The surface this binder covers is built mostly from helices, with loops and short pieces of strand alongside. It is rich in aromatic and other nonpolar side chains, with charged and polar ones scattered among them. It belongs to a coagulation factor 5/8 type protein from Treponema saccharophilum, and the sequence may be just one domain of that protein.

The target: MSLNHEFVIVGDLNKSNWTNLTSDFFENKDTFEYVSVHDDYISYFADFISFFTMHNPCKNDDVEGLCYYGVTKIPNEKLSDIIKFLEHLLGIFTFAPDEIHLKGEYITEYSETPNAAGYYEDGHYEMLKISKEKMLKKLQSLINLFTKAKVEDKCIMHCGI

The starting design, a helical minibinder of 63 residues: SDLYDELGLNLDNTAYSREKLTKYFESAIERKGFEITEEVEKEIEEFVDLIIEYLKEYVESKR

Here is the predicted structure of the unmutated complex.
Amino acid sequence: MSLNHEFVIVGDLNKSNWTNLTSDFFENKDTFEYVSVHDDYISYFADFISFFTMHNPCKNDDVEGLCYYGVTKIPNEKLSDIIKFLEHLLGIFTFAPDEIHLKGEYITEYSETPNAAGYYEDGHYEMLKISKEKMLKKLQSLINLFTKAKVEDKCIMHCGI
Amino acid sequence: SDLYDELGLNLDNTAYSREKLTKYFESAIERKGFEITEEVEKEIEEFVDLIIEYLKEYVESKR
Repeated sequence: MSLNHEFVIVGDLNKSNWTNLTSDFFENKDTFEYVSVHDDYISYFADFISFFTMHNPCKNDDVEGLCYYGVTKIPNEKLSDIIKFLEHLLGIFTFAPDEIHLKGEYITEYSETPNAAGYYEDGHYEMLKISKEKMLKKLQSLINLFTKAKVEDKCIMHCGI
Repeated sequence: SDLYDELGLNLDNTAYSREKLTKYFESAIERKGFEITEEVEKEIEEFVDLIIEYLKEYVESKR
């Protein structure tokens, strides 16, 4: 069970090879060029990337953004635009605070003393803490990987969780 | 795209579409817990331009 999204340089990715290619990657990671991004970080750019049309090799059909639970092809011809997107996202997060907080799931907690409204039950949203430095490093690693794939006339295989 | 329709974008009215996209991304950035400064606003503006250009090309290819 993996909580990482994998972004892998591959020569081609299509309906006929996607299952073999994913199996080969996970069995032989050291033979591939890839960047692993923890799922916690993916949520920071999911809203932004969903405007881009990509390809689902399993269904052999277009998809908006990344297949969260599946495999996505980022074709070579889309890499220039995706790189520009990632560069702007990098610029935005350069101005973030050192710790970035993402509002997570709503959590209900019981208290031994009542809150100001007199209830023994209270709630709050979970706040995920993400290091700005780690986010910037991952964005730069993705930019570098995608740039290499573009220059080499290759595509990117995204493996979701 | 479905997101184009969900946001009510109209590529014939670029000013309206820029406003809708800008608000969308400002809200997304605020949910990530940091302030919309002048520098962040400039990056959002450039990113919105990229998206509008992408969408115009995509729509033209499908007509």

Every structure and every effect on binding described here is computed, and none is measured. Each mutant is built on the best design so far, the template, and compared with it.

We begin with phenylalanine 47 to methionine, in the binder's third helix. The starting design has no reliable placement on the target, so the phenylalanine has no known partners. The mutation is expected to help, and the mutant becomes the template. Met47 settles against the target's Phe48, Phe85, His88 and Ile92. A flexible, unbranched side chain can probably adapt to this cluster more easily than a rigid ring can.

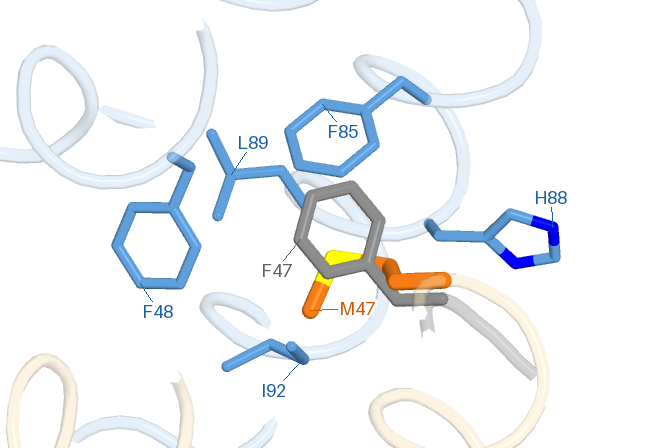
Phenylalanine 47 to methionine beside the target's Phe48, Phe85, His88, Leu89 and Ile92, with the old side chain gray, the new one orange and target residues blue. These views use one predicted model apiece and draw its polar contacts as dashes; the description keeps to bonds found in a majority of the models.

One turn along that helix comes isoleucine 51 to valine. The isoleucine rests against the target's Phe51, Phe52 and Phe85. The prediction is about level, so the template stays. Valine keeps Phe51 and Phe85 but falls short of Phe52, while the binder's Lys32 gains a backbone hydrogen bond with the target's His101. A slightly smaller nonpolar residue seems adequate here.

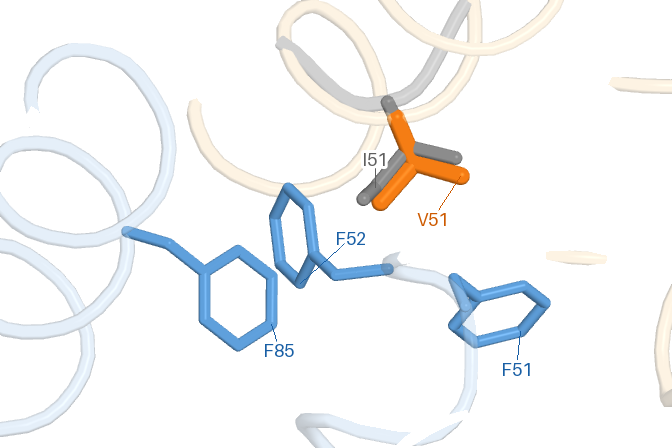
Isoleucine 51 to valine, with the target's Phe51, Phe52 and Phe85.

Glutamate 6 to lysine reverses a charge in the binder's first helix, at a position with no lasting target contact. Predicted binding hardly moves, and the mutation is left out. Lysine finds no partner either, which likely explains why the sign of the charge matters so little.

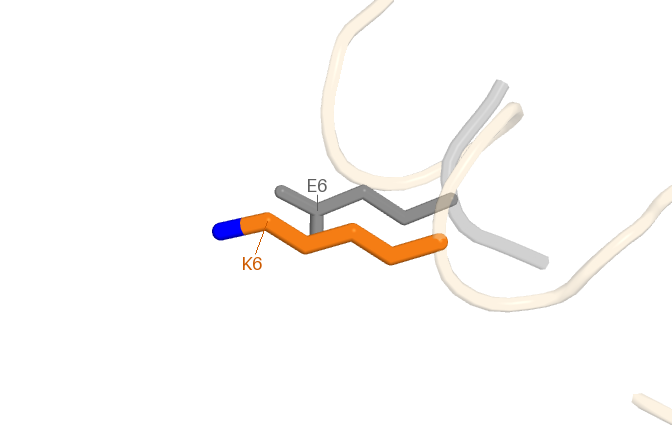
Glutamate 6 to lysine, with no target residue near enough to draw.

In the binder's second helix, arginine 31 to lysine alters a residue that forms a salt bridge with the target's Asp47. The mutant ties with the template in the prediction and is set aside. Lysine gives up the bridge and only grazes the target's Leu102, suggesting that this charge pair contributes little.

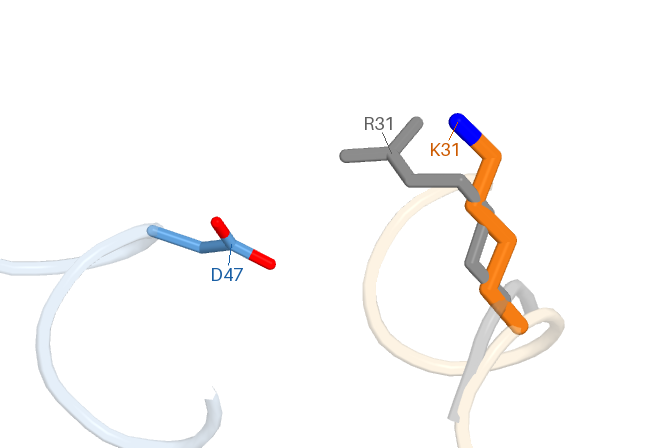
Arginine 31 to lysine, with the target's Asp47.

Leucine 50 to isoleucine moves a branch point on a third-helix side chain that lies against the target's Lys84 and Phe85. This mutant comes out ahead in the prediction and takes over as the template. Isoleucine touches the same residues, so the contacts alone don't explain the gain. Its shape may simply fit them more closely.

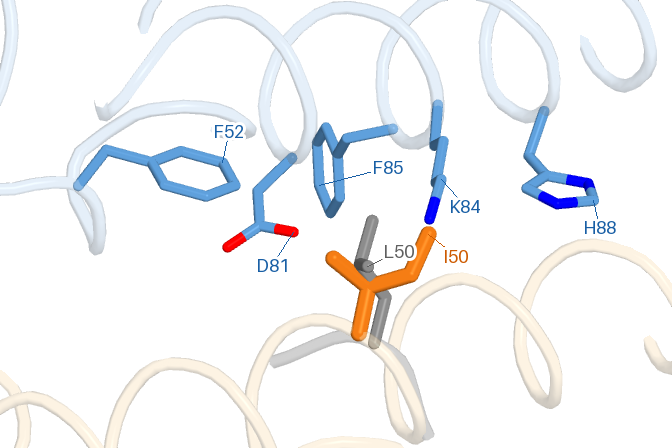
Leucine 50 to isoleucine, with the target's Phe52, Asp81, Lys84, Phe85 and His88.

Methionine 47 to isoleucine returns to the binder residue nestled among the target's Phe48, Phe85, His88 and Ile92. The change is expected to hurt, and methionine stays. Isoleucine holds on to Phe85 and His88 only. The binder's Phe25 and Ile50 also lose Phe85, and its Val40 loses Ile92, although its Lys32 picks up the target's Leu102. A shorter side chain that branches near the backbone probably cannot reach across the cluster, and may unsettle its neighbors.

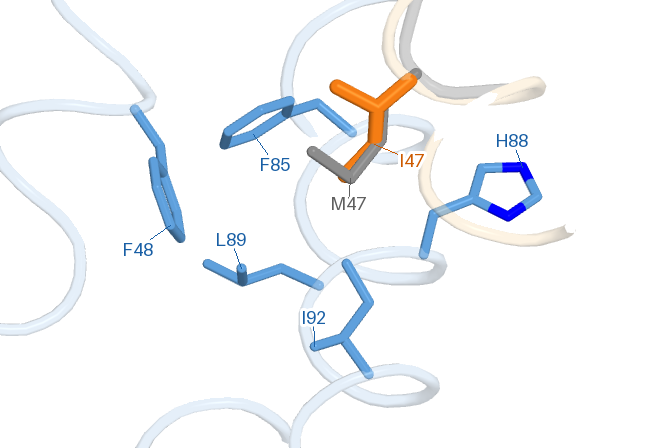
Methionine 47 to isoleucine, with the target's Phe48, Phe85, His88, Leu89 and Ile92.

Near the binder's C-terminus, lysine 62 to arginine changes the positive half of a salt bridge with the target's Asp62. The computed result is a draw, and lysine is kept. Arginine makes the same bridge, so either positive side chain appears to serve.

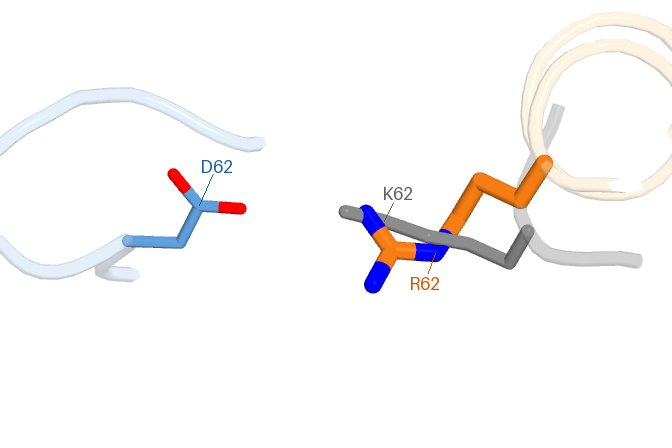
Lysine 62 to arginine, with the target's Asp62.

Tyrosine 58 to serine removes a third-helix ring that leans on the target's Thr53. No real change in binding is predicted, and the template stands. Serine makes no stable contact, and the binder's Lys62 loses its bridge to Asp62 as well. This end of the helix seems to bear little of the load.

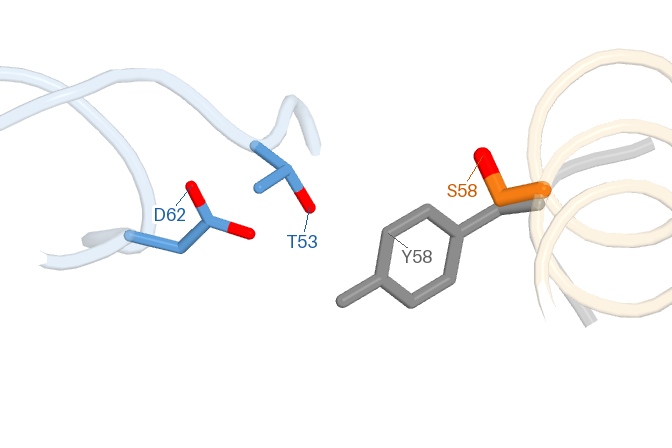
Tyrosine 58 to serine, with the target's Thr53 and Asp62.

The next mutant pairs phenylalanine 25 to isoleucine, in the second helix, with methionine 47 to valine. The phenylalanine touches the target's Phe48, Phe51 and Phe85, and the methionine spans Phe48, Phe85, His88 and Ile92. The pair comes out far behind in the prediction and is discarded. Ile25 reaches only Phe48, and Val47 only Phe85 and His88. The binder's Ile29 also slips off Phe48, while its Tyr24 and Arg31 lose their polar links to the target's Asp47. Shrinking both side chains probably leaves the center of the interface underfilled, though the blame can't be divided between them.

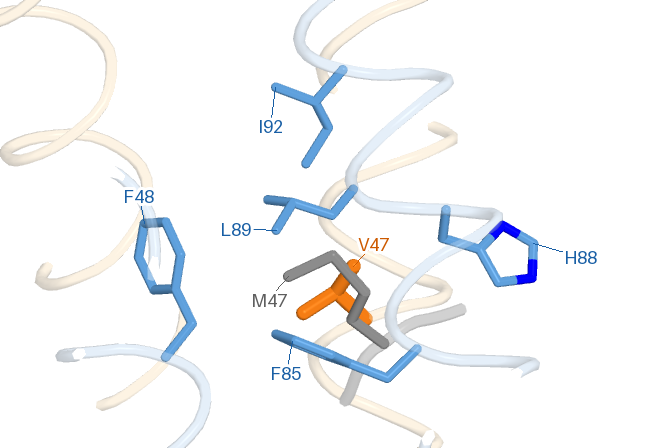
Methionine 47 to valine, one half of this mutant, with the target's Phe48, Phe85, His88, Leu89 and Ile92.

Isoleucine 51 to valine comes up again, now on the template that carries Ile50. The binder's Ile51 still meets the target's Phe51, Phe52 and Phe85. The prediction shows little difference, and isoleucine remains. Valine once more loses only Phe52, which supports the idea that this position can spare a carbon.

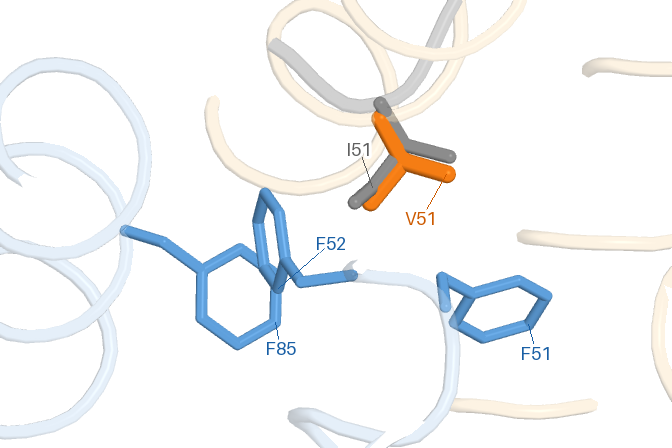
Isoleucine 51 to valine on the newer template, with the target's Phe51, Phe52 and Phe85.

Alanine 28 to glutamate and isoleucine 29 to glutamate arrive together in the binder's second helix. Both original residues touch the target's Phe48, and the isoleucine also touches Ile92. These mutations are expected to hurt badly, and neither is kept. The mutant can no longer be placed on the target with any certainty, so its contacts are unknown. Burying negative charges against a nonpolar patch is costly, and the target's nearby Asp47 could add repulsion. Either glutamate, or both, may be responsible.

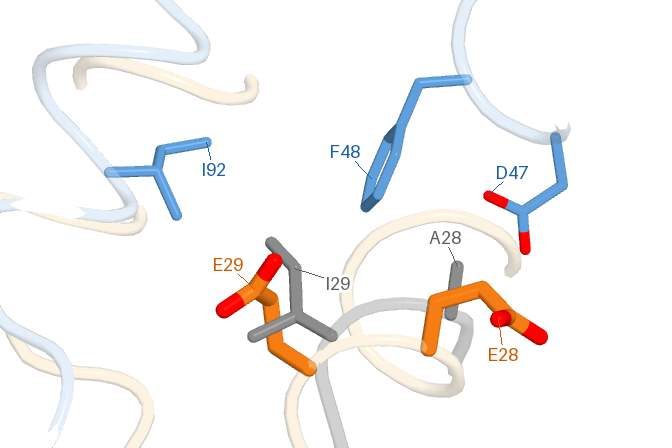
Alanine 28 to glutamate and isoleucine 29 to glutamate, laid onto the template's pose, with the target's Asp47, Phe48 and Ile92.

Earlier in that helix, leucine 21 to asparagine puts a polar amide in place of a side chain that covers part of the target's Phe51. The mutant falls behind in the prediction, so leucine stays. Asparagine makes no lasting contact with the target. Farther away, the binder's Phe34 gains Phe95 and its Glu43 loses Gly91. The likely cost is the loss of nonpolar cover over the Phe51 ring.

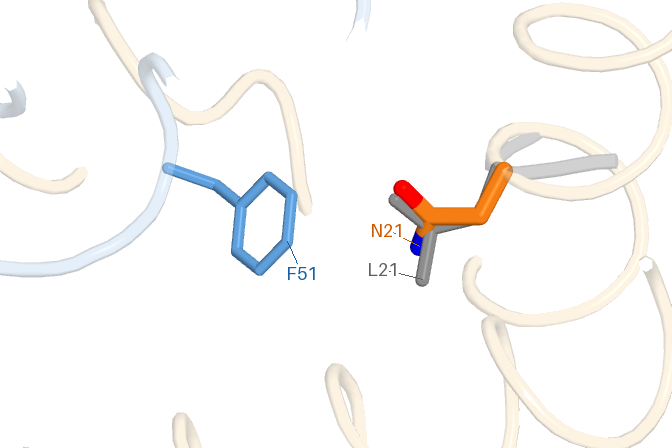
Leucine 21 to asparagine, with the target's Phe51.

Isoleucine 29 to leucine is combined with phenylalanine 34 to tyrosine, in the loop after the binder's second helix. The isoleucine sits against the target's Phe48 and Ile92, and the phenylalanine against Ile92, Phe93, Ala96 and Pro97. This mutant comes out far ahead in the prediction, and both mutations enter the template.

Leu29 keeps the same partners. Tyr34 forms a hydrogen bond with the target's Tyr44 and lies against Tyr44, Ile92, Phe93, Phe95 and Ala96. Other contacts shift too: the binder's Tyr4 gains Phe51 and Glu64 and its Ile50 gains Phe52, while its Val40, Glu43 and Met47 lose Ile92, Gly91 and Phe48, respectively. The new hydroxyl is an appealing explanation, since it adds a polar anchor to a ring already suited to the site, but neither mutation is tested alone.

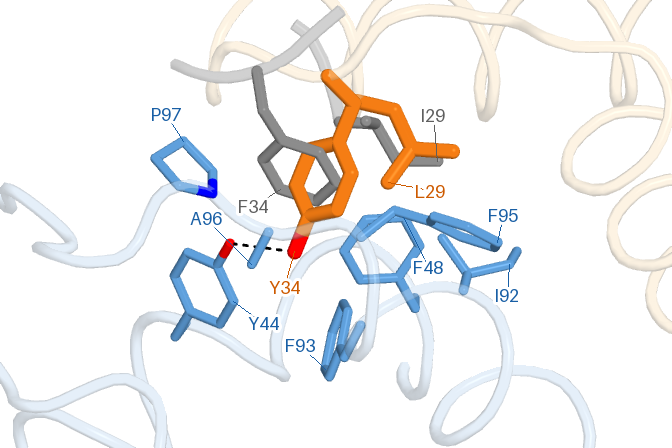
Phenylalanine 34 to tyrosine and isoleucine 29 to leucine, with the target's Tyr44, Phe48, Ile92, Phe93, Phe95, Ala96 and Pro97.

Glutamate 43 to histidine changes a third-helix residue that hydrogen bonds to the target's His88 and touches Ile92. The effect is predicted to be neutral, and glutamate stays. Histidine preserves both interactions and adds close contact with His88 and Gly91. The binder's Val40 regains Ile92 and its Ser1 meets Glu64, but its Tyr4 loses Phe51 and Glu64. The gains and losses may cancel, and the hydrogen bond evidently needs no negative charge.

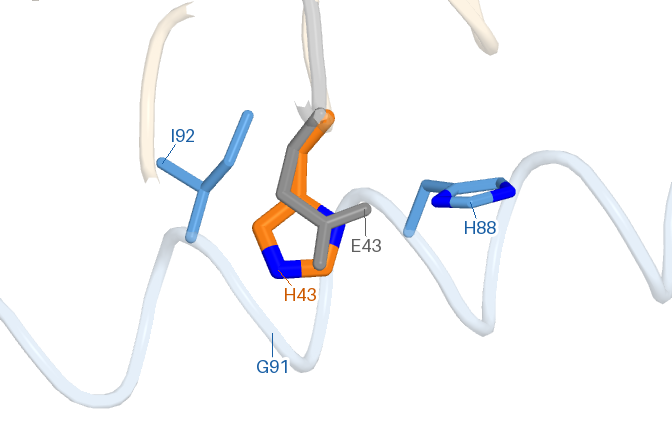
Glutamate 43 to histidine, with the target's His88, Gly91 and Ile92.

In the binder's first helix, leucine 3 to glutamine accompanies tyrosine 4 to histidine. Both old residues touch the target's Phe51, and the tyrosine also contacts Glu64 and hydrogen bonds to Thr53. The mutant comes out about even in the prediction and is not adopted. Gln3 lies along the target's Ser50 and Phe51, and its backbone bonds to Glu64 as the binder's Ser1 loses that link. His4 hydrogen bonds to Glu64 too. This edge seems able to trade some nonpolar contact for polar bonds.

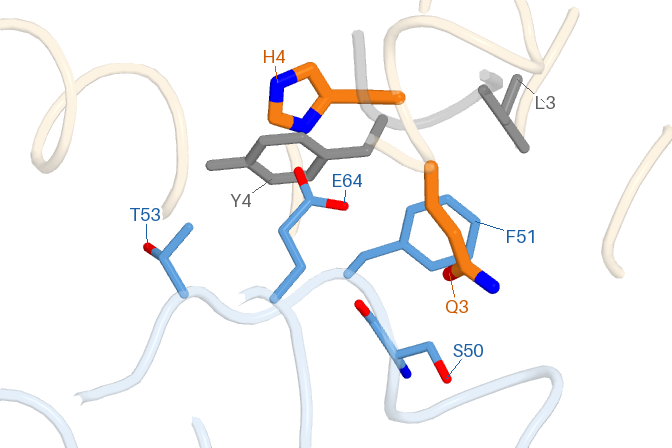
Leucine 3 to glutamine and tyrosine 4 to histidine, with the target's Ser50, Phe51, Thr53 and Glu64.

Tyrosine 54 to glutamine replaces a third-helix ring that rests on the target's Phe52, Thr53 and Lys78, with hydrogen bonds to Lys78 and the backbone of Thr53. The swap is expected to help and joins the template. Glutamine keeps those hydrogen bonds and the Phe52 contact, and adds a bond to the backbone of the target's Phe51. An amide can donate and accept through separate atoms, which probably suits these backbone groups better than a lone hydroxyl. Elsewhere, the binder's Met47 recovers Phe48, its Ser1 gains a hydrogen bond to Glu64, and its Tyr24 shifts from the backbone of Asp47 to the side chain.

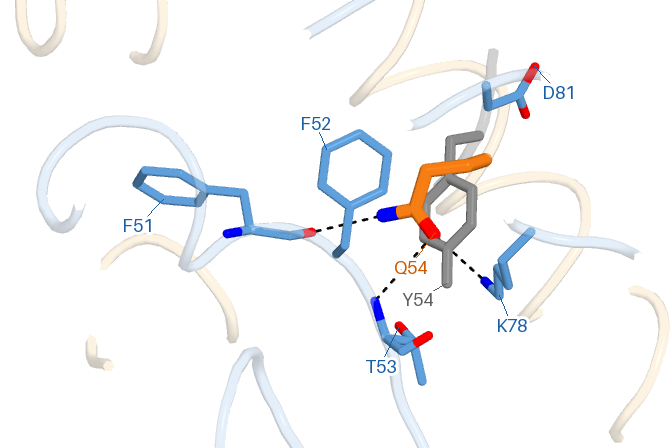
Tyrosine 54 to glutamine, with the target's Phe51, Phe52, Thr53, Lys78 and Asp81.

Leucine 3 to isoleucine revisits a binder residue in contact with the target's Phe51. It comes out behind in the prediction, and leucine is retained. Isoleucine still touches Phe51, and its backbone bonds to the target's Glu64. However, the binder's Ser1 loses its bonds to Glu64, its Tyr4 trades Thr53 for the backbone of Phe51, and its Asp2 moves close to the like-charged Glu64. Branching next to the backbone, which both leucine and glutamine lack, may push the N-terminus into a poorer arrangement.

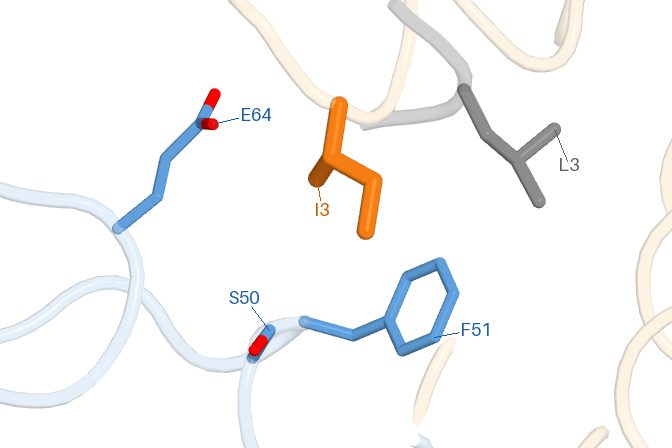
Leucine 3 to isoleucine, with the target's Ser50, Phe51 and Glu64.

Valine 40 to isoleucine enlarges a residue early in the binder's third helix that touches the target's Phe95. Computed binding is essentially unchanged, and valine stays. Isoleucine reaches Ile92 as well as Phe95, but the binder already covers Ile92, so the extra contact may add little.

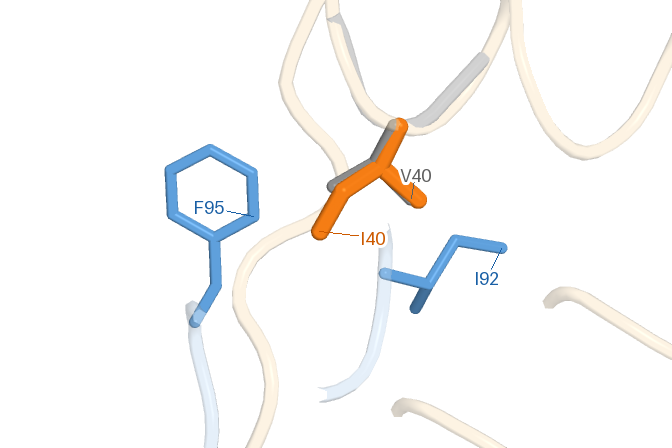
Valine 40 to isoleucine, with the target's Ile92 and Phe95.

The best design overall is the template carrying Leu29, Tyr34, Met47, Ile50 and Gln54. It comes out far ahead of the starting design in the prediction, and its interface is modelled with confidence.

Its sequence: SDLYDELGLNLDNTAYSREKLTKYFESALERKGYEITEEVEKEIEEMVDIIIEQLKEYVESKR

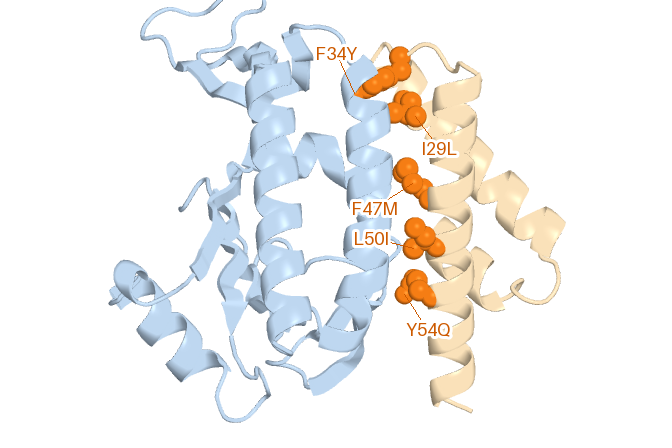
The whole final complex, with the target pale blue, the binder pale orange and the side chains that differ from the start as orange spheres.

The predictions favor a binder that keeps the target's Phe48, Phe51, Phe85 and Ile92 well covered with nonpolar side chains. On the binder, that means a long, flexible methionine at 47, isoleucine over leucine at 50, and a nonpolar residue such as leucine at 21. Phe25 and Ala28 are best left in place, although each is changed only as part of a pair. Position 51 takes isoleucine or valine.

Around that center, the predictions favor hydrogen bonds that fit the target closely. Glutamine at binder position 54 reaches the target's Lys78 and the backbone of Phe51 and Thr53. Tyrosine at 34 reaches the target's Tyr44, and together with leucine at 29 it brings a large predicted gain. Binder positions 6, 31, 40, 43, 58 and 62 tolerate the substitutions tried, and neither salt bridge tested appears essential.

The changes predicted to weaken binding are glutamates at binder positions 28 and 29 together, smaller side chains at 25 and 47 together, asparagine at 21, and isoleucine at 3 or 47. A phenylalanine at 47 is also disfavored.